# Fitting a nanobody to a helical surface of ComFB

A surface that mixes hydrocarbon side chains with charged ones poses a chemical problem: a binder must cover the oily parts without stripping water from charges it cannot pair. The site on the late competence development protein ComFB is such a surface, with leucine, alanine and methionine lying among glutamates and a lysine.

Target sequence: MSILDNVYNYYEKLVLEELAKQMEGQEPDEDFLTDAVCVALNHLPARYFRHGVDMAFYLSSDEFLKMQEEVVGAVAKAVTYVKEGHRD

Starting nanobody: EVQLVESGGGLVQPGGSLRLSCAASGFIFLLFYMSWVRQAPGKGLEWVATINLSGGTTDYVDSVKGRFTISRDNAKKSLYLQMNSLRAEDTAVYYCAAAYGYGGPGDLDFDYRGQGTLVTVSS

All structures and binding effects described here were computed rather than measured. Residues are numbered sequentially along each chain, not by an antibody convention, and CDR1 to CDR3 are the nanobody's binding loops. Each trial made replacements in the binder and was compared with the running best, initially the starting design. Replacements were carried forward only where stated.

## Trial 1: I28->Q/L31->K/G103->Y

In CDR1, I28 rested against target M23 and P28, and L31 against target L19, A20 and L33. G103 in CDR3 grazed target H51 and G52. The replacements were predicted to destabilize the complex, and no reliable binding pose emerged. Polar groups on hydrophobic surface were a plausible cause, although the tyrosine could also have contributed.

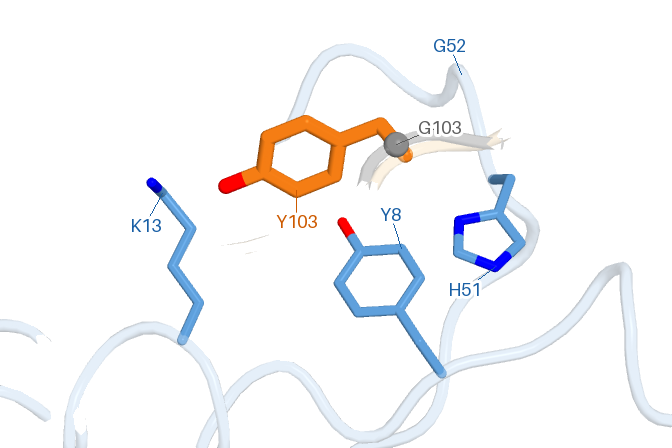
G103->Y near target Y8, K13, H51 and G52, overlaid on the earlier pose, with the old side chain gray, the new one orange and target residues blue. The close-ups each come from a single predicted structure, whose polar contacts are dashed; the text follows the consensus of the predictions, so the two can differ.

## Trial 2: S54->H/T57->I/Y100->L

In CDR2, S54 brushed target E30 and T57 had no lasting contact, while Y100 in CDR3 lay across target L16, E17 and A20. The prediction was a less stable complex, with the binder's placement uncertain. Leucine may have covered the helix less well than a broad ring, but its effect was not isolated.

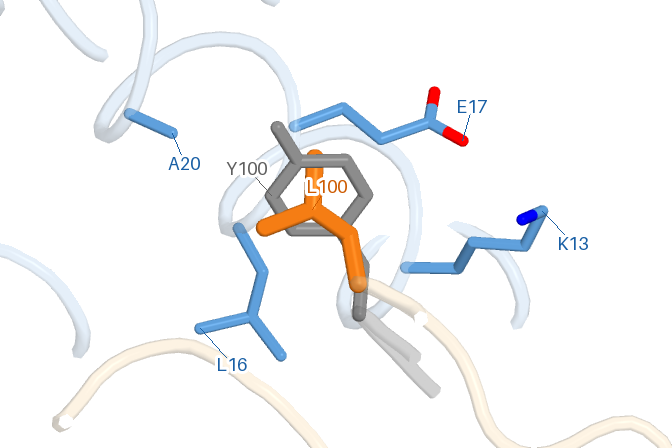
Y100->L beside target K13, L16, E17 and A20.

## Trial 3: G103->I

G103 lay at the interface edge, just reaching target H51 and G52. Isoleucine left predicted stability about unchanged. It found no steady partner, and binder Y102 exchanged a backbone hydrogen bond to target H51 for packing against it, perhaps an even trade.

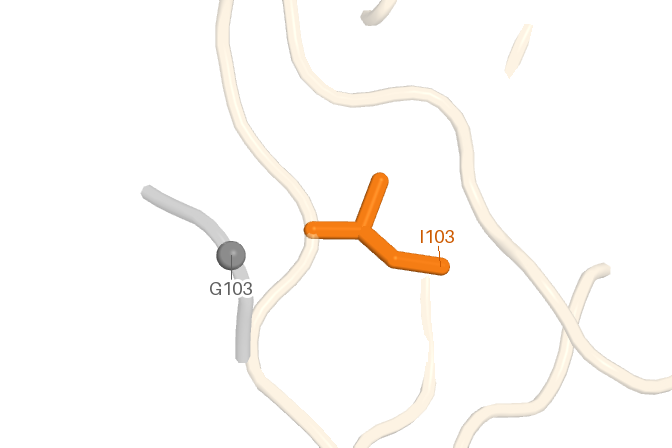
G103->I, with the old binder laid onto the new pose and no target residue near enough to draw.

## Trial 4: I28->T/L30->H/G101->Y

Binder I28 contacted target M23 and P28, its CDR1 neighbor L30 met target E30 and L33, and G101 in CDR3 skimmed target K13. Together the replacements were predicted to destabilize the complex. No dependable pose showed why, though making CDR1 more polar may have weakened its hydrophobic packing.

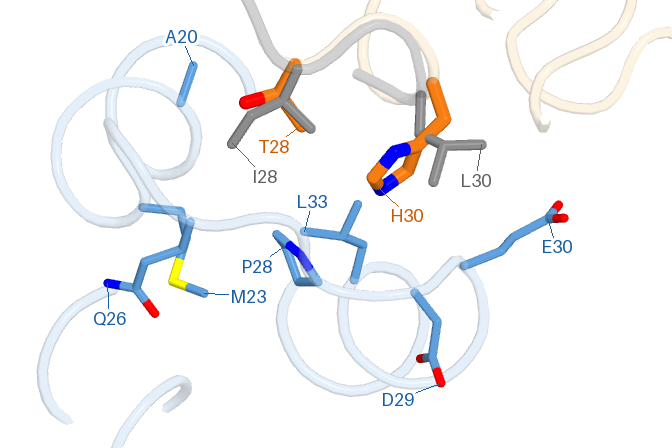
I28->T/L30->H overlaid on the earlier pose, near target M23, P28, E30 and L33.

## Trial 5: Y100->F

The ring of binder Y100 covered target L16, E17 and A20. Removing its hydroxyl was predicted to stabilize the complex, and this variant became the running best. F100 touched the same residues, so the contacts did not explain the gain. A less polar ring may have been easier to bury in this design.

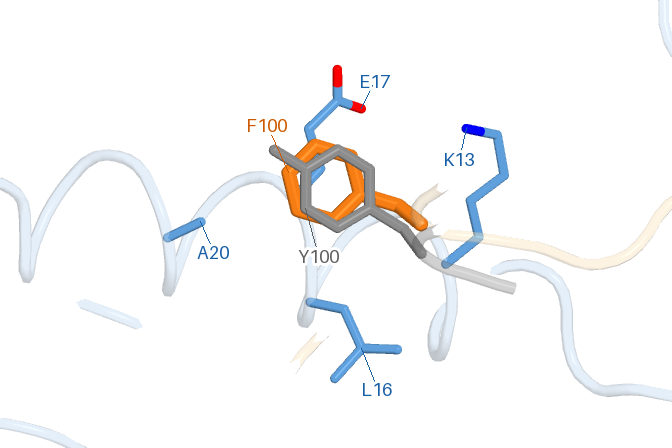
Y100->F beside target K13, L16, E17 and A20.

## Trial 6: T57->S/F100->Y/G103->I

In the running best, T57 had no regular partner, F100 lay on target L16, E17 and A20, and G103 shared a backbone hydrogen bond with target G52. This combination was predicted to destabilize the complex. Y100 kept the ring contacts, while S57 and I103 made no persistent ones. The lost hydrogen bond or the restored hydroxyl could have been responsible.

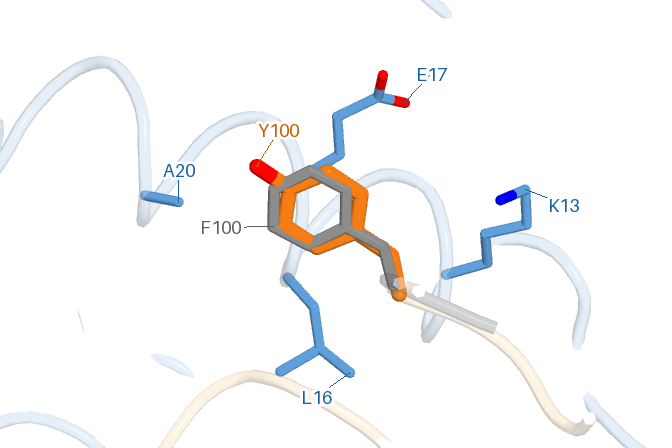
F100->Y with target K13, L16, E17 and A20.

## Trial 7: G104->Q

G104 in CDR3 made only glancing contact with target H51. Glutamine there was predicted to destabilize the complex greatly, leaving no credible pose. Glycine permits backbone angles and tight spaces that other residues do not, and the loop may have depended on this.

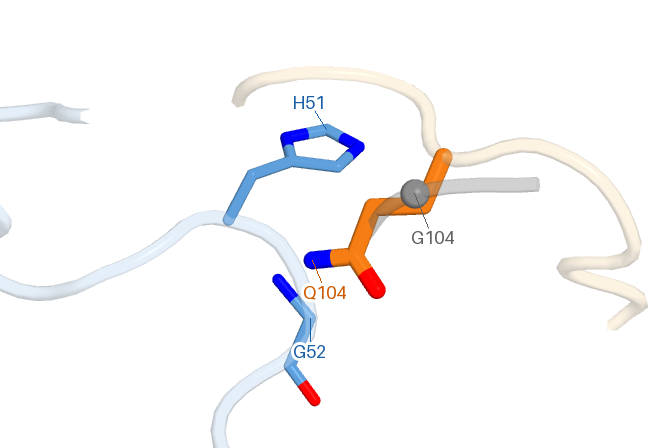
G104->Q near target H51 and G52.

## Trial 8: F32->L/F100->Y/G106->D

Neither F32 in CDR1 nor G106 in CDR3 steadily touched the target, whereas F100 covered target L16, E17 and A20. The replacements were predicted to stabilize the complex greatly, and all three entered the running best.

L32 and D106 also lacked steady contacts, and Y100 kept the ring's partners. However, binder F27 now packed against target A20, M23 and P28, taking over the latter two from I28. Because Y100 simply restored the starting residue, the gain over the start belonged to F32->L, G106->D or both, probably through a change in loop shape.

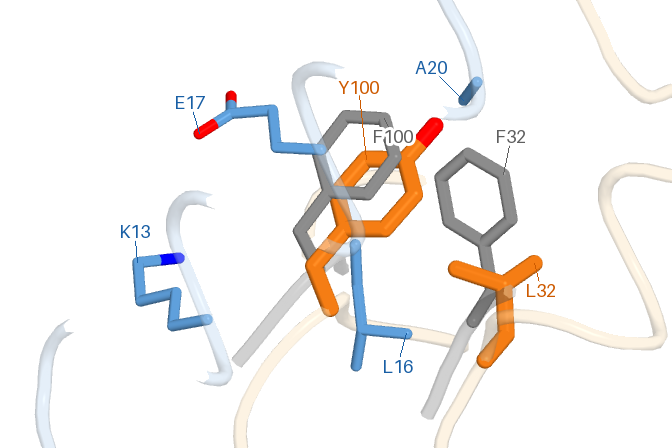
F100->Y/F32->L with target K13, L16, E17 and A20.

## Trial 9: L30->F/L31->E/G104->K

Binder L30 met target E30 and L33, L31 nestled among target L16, L19, A20 and L33, and G104 grazed target H51. A large destabilization was predicted, with no trustworthy pose. Burying glutamate among leucines is usually costly, and losing G104 may have compounded the damage.

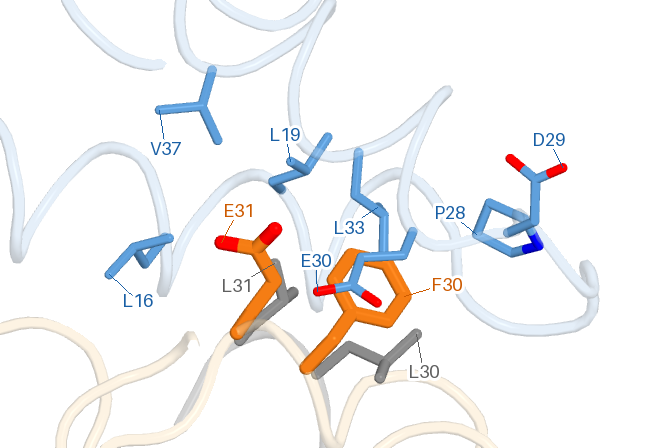
L31->E/L30->F overlaid on the earlier pose, near target L16, L19, E30 and L33.

## Trial 10: G101->R

Binder G101 scarcely reached target K13. Arginine was predicted to destabilize the complex severely. It packed against target Y8 and K13, and binder I28 regained target M23. However, binder F27 lost target P28 and L33, and framework N74 lost its hydrogen bond to target E30. A positive charge beside the lysine may have unsettled the wider interface.

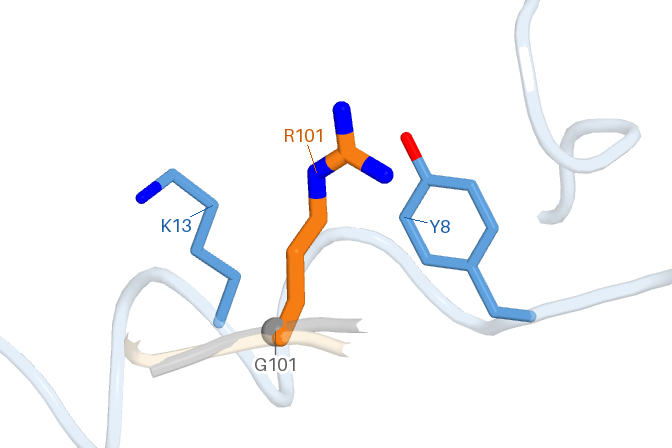
G101->R beside target Y8 and K13.

## Trial 11: F27->I/L30->I/Y100->L

Binder F27 spanned target A20, M23, P28 and L33, L30 touched target E30 and L33, and Y100 covered target L16, E17 and A20. The complex was predicted to be far less stable, and its geometry was unresolved. All the new side chains were hydrophobic, which suggested that shape mattered too.

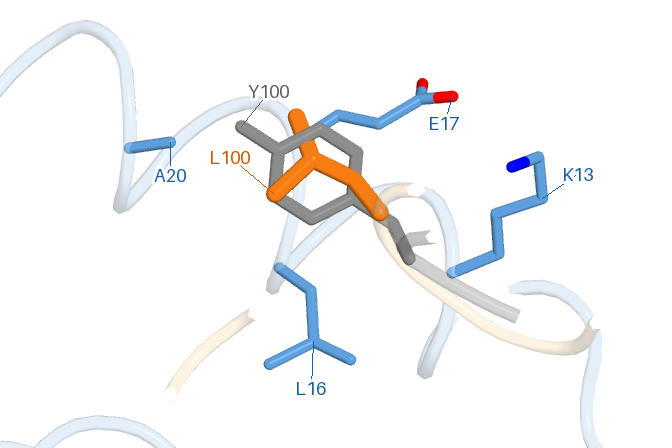
Y100->L near target K13, L16, E17 and A20.

## Trial 12: I28->Y/L32->A/N52->S

Binder I28 leaned on target A20, while L32 and the CDR2 residue N52 had no consistent target contact. These replacements were predicted to destabilize the complex strongly, and no reliable pose remained. Tyrosine might have crowded CDR1, or the smaller residues might have removed support beneath the loops.

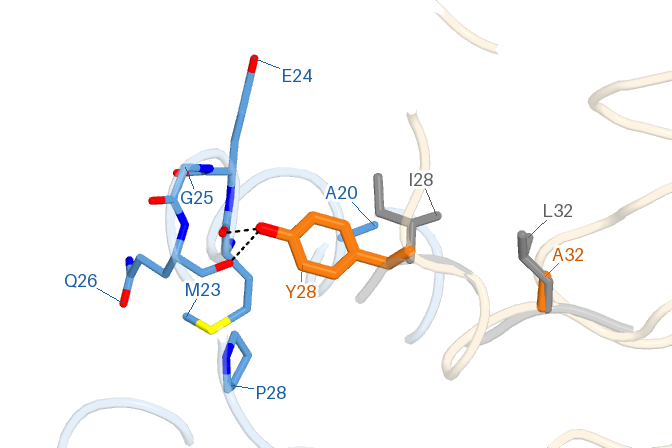
I28->Y/L32->A with target A20, M23, E24 and P28.

## Trial 13: G101->F

Binder G101 lightly touched target K13. With phenylalanine, predicted stability stayed about the same, although the ring packed against target Y8, K13 and H51. Added contact thus brought no clear benefit. The tolerance of a large neutral group suggested that bulk alone had not been arginine's problem.

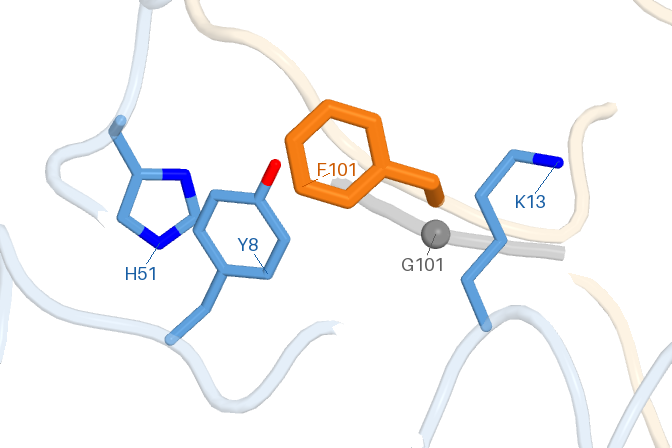
G101->F among target Y8, K13 and H51.

## Trial 14: G103->Q

Binder G103 brushed target H51. Glutamine was predicted neither to stabilize nor to destabilize the complex appreciably. Like isoleucine earlier, it made no lasting contact and probably faced solvent.

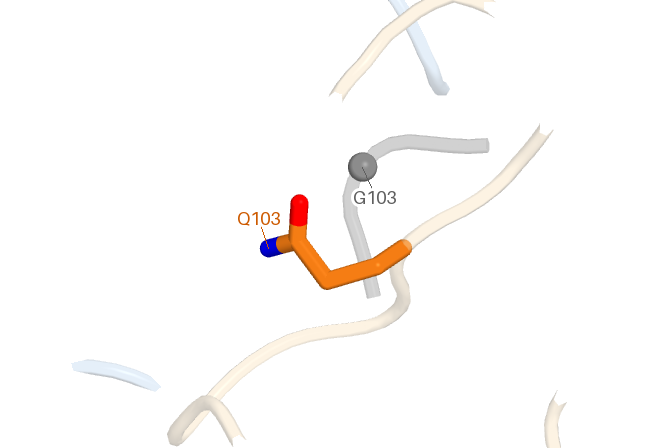
G103->Q, with the old binder laid onto the new pose and no target residue within drawing range.

## Trial 15: L30->I/L53->M/Y100->R

Binder L30 adjoined target E30 and L33, L53 in CDR2 rested on target L16, and Y100 covered target L16, E17 and A20. The set was predicted to destabilize the complex greatly, and the binder could not be placed with confidence. Arginine could in principle pair with target E17, but may have suited the neighboring hydrocarbon poorly. The leucine replacements could also have contributed.

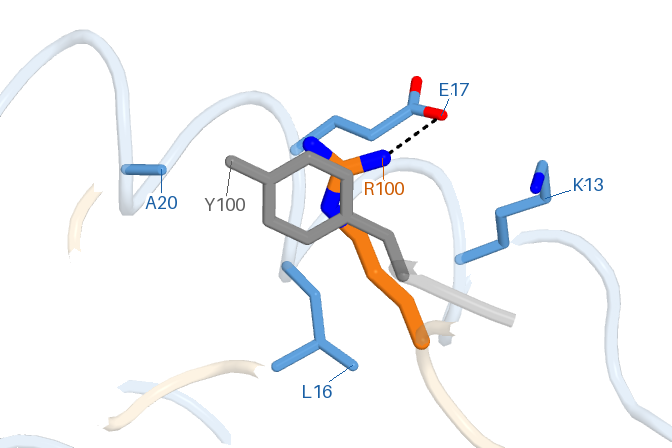
Y100->R beside target K13, L16, E17 and A20.

## Trial 16: F27->L/Y100->W/G101->E

Binder F27 lay against target A20, M23, P28 and L33, Y100 against target L16, E17 and A20, and G101 just reached target K13. Severe destabilization was predicted, without a dependable pose. Resizing both aromatic residues may have spoiled the fit, though the added charge was not tested separately.

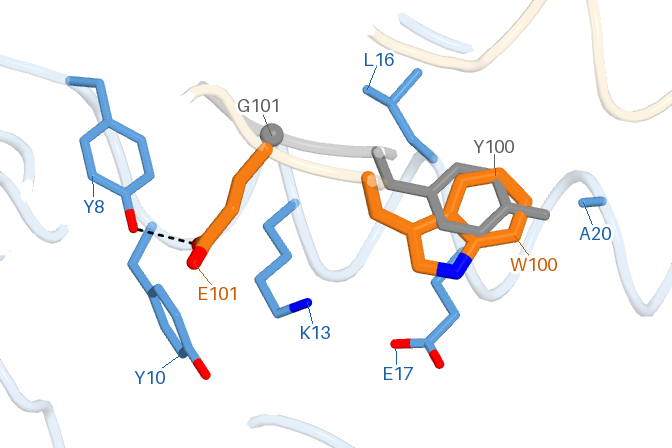
Y100->W/G101->E near target Y8, K13, L16, E17 and A20.

## Trial 17: L32->A/T57->S/G103->R

Binder L32 and T57 lacked steady partners, and G103 skimmed target H51. The replacements were predicted to destabilize the complex sharply. A32 and S57 stayed unengaged, but the pose shifted and R103 sat near the likewise positive target K13. Binder F27 lost target A20, M23 and P28, while I28 recovered the latter two. This reversal of trial 8 hinted that L32 helped position F27, although repulsion may also have mattered.

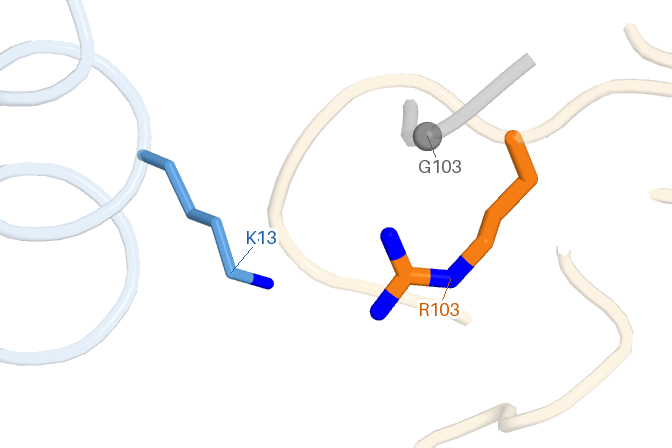
G103->R near target K13, with the old binder laid onto the new pose.

## Trial 18: L31->N/G103->D/D111->P

Binder L31 sat among target L16, L19, A20 and L33, G103 grazed target H51, and D111 in CDR3 lay near the similarly negative target E17. The predicted complex was far less stable and had no well-defined pose. Any relief of repulsion was perhaps outweighed by lost leucine packing or by proline's constraint on the backbone.

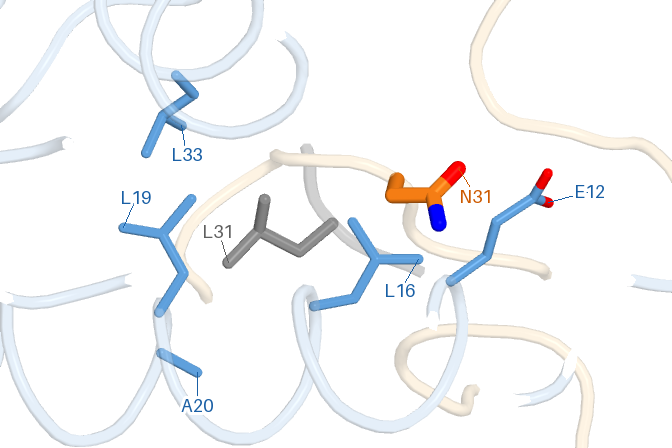
L31->N overlaid on the earlier pose, among target L16, L19, A20 and L33.

## Trial 19: I28->T/L53->I/Y100->T

Binder I28 contacted target A20, L53 contacted target L16, and Y100 covered both along with target E17. The combination was predicted to destabilize the complex greatly. T28 and I53 only just reached their partners, while T100 packed against and hydrogen-bonded to target E17 but lost L16 and A20. The new bond apparently could not repay the lost hydrophobic cover.

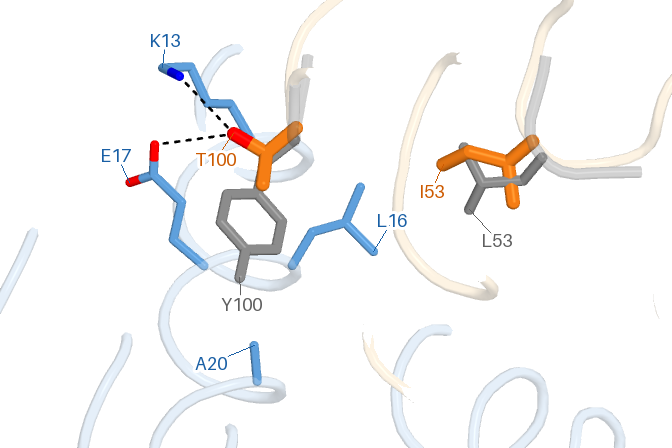
Y100->T/L53->I with target K13, L16, E17 and A20.

## The resulting design: F32->L/G106->D

The best design came from trial 8. It was predicted to form a far more stable complex than the start, with moderate confidence in the modelled interface.

Final sequence: EVQLVESGGGLVQPGGSLRLSCAASGFIFLLLYMSWVRQAPGKGLEWVATINLSGGTTDYVDSVKGRFTISRDNAKKSLYLQMNSLRAEDTAVYYCAAAYGYGGPDDLDFDYRGQGTLVTVSS

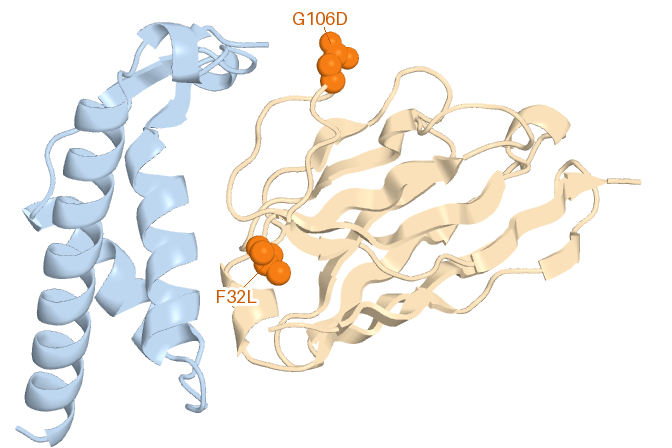
The whole final complex, with the target pale blue, the binder pale orange and the side chains of F32->L/G106->D as orange spheres.

## What ComFB wants from a binder

The predictions favored well-fitted hydrophobic cover over target L16, L19, A20, M23, P28 and L33. The binder supplied it with an aromatic F27 and aliphatic I28, L30 and L31 in CDR1, L53 in CDR2, and phenylalanine or tyrosine at position 100 in CDR3. Framework N74 added a hydrogen bond to target E30. Binder L32 and D106 were favored as a pair despite lacking steady contacts, so residues outside the interface also deserve attention.

The predictions disfavored glutamine in place of binder G104 and arginine at position 101, near target K13. They also disfavored combinations that put arginine at position 103, made the hydrophobic contacts polar, or changed their shape. Neutral replacements at the binder's edge, phenylalanine at 101 and isoleucine or glutamine at 103, were tolerated singly but offered no predicted gain.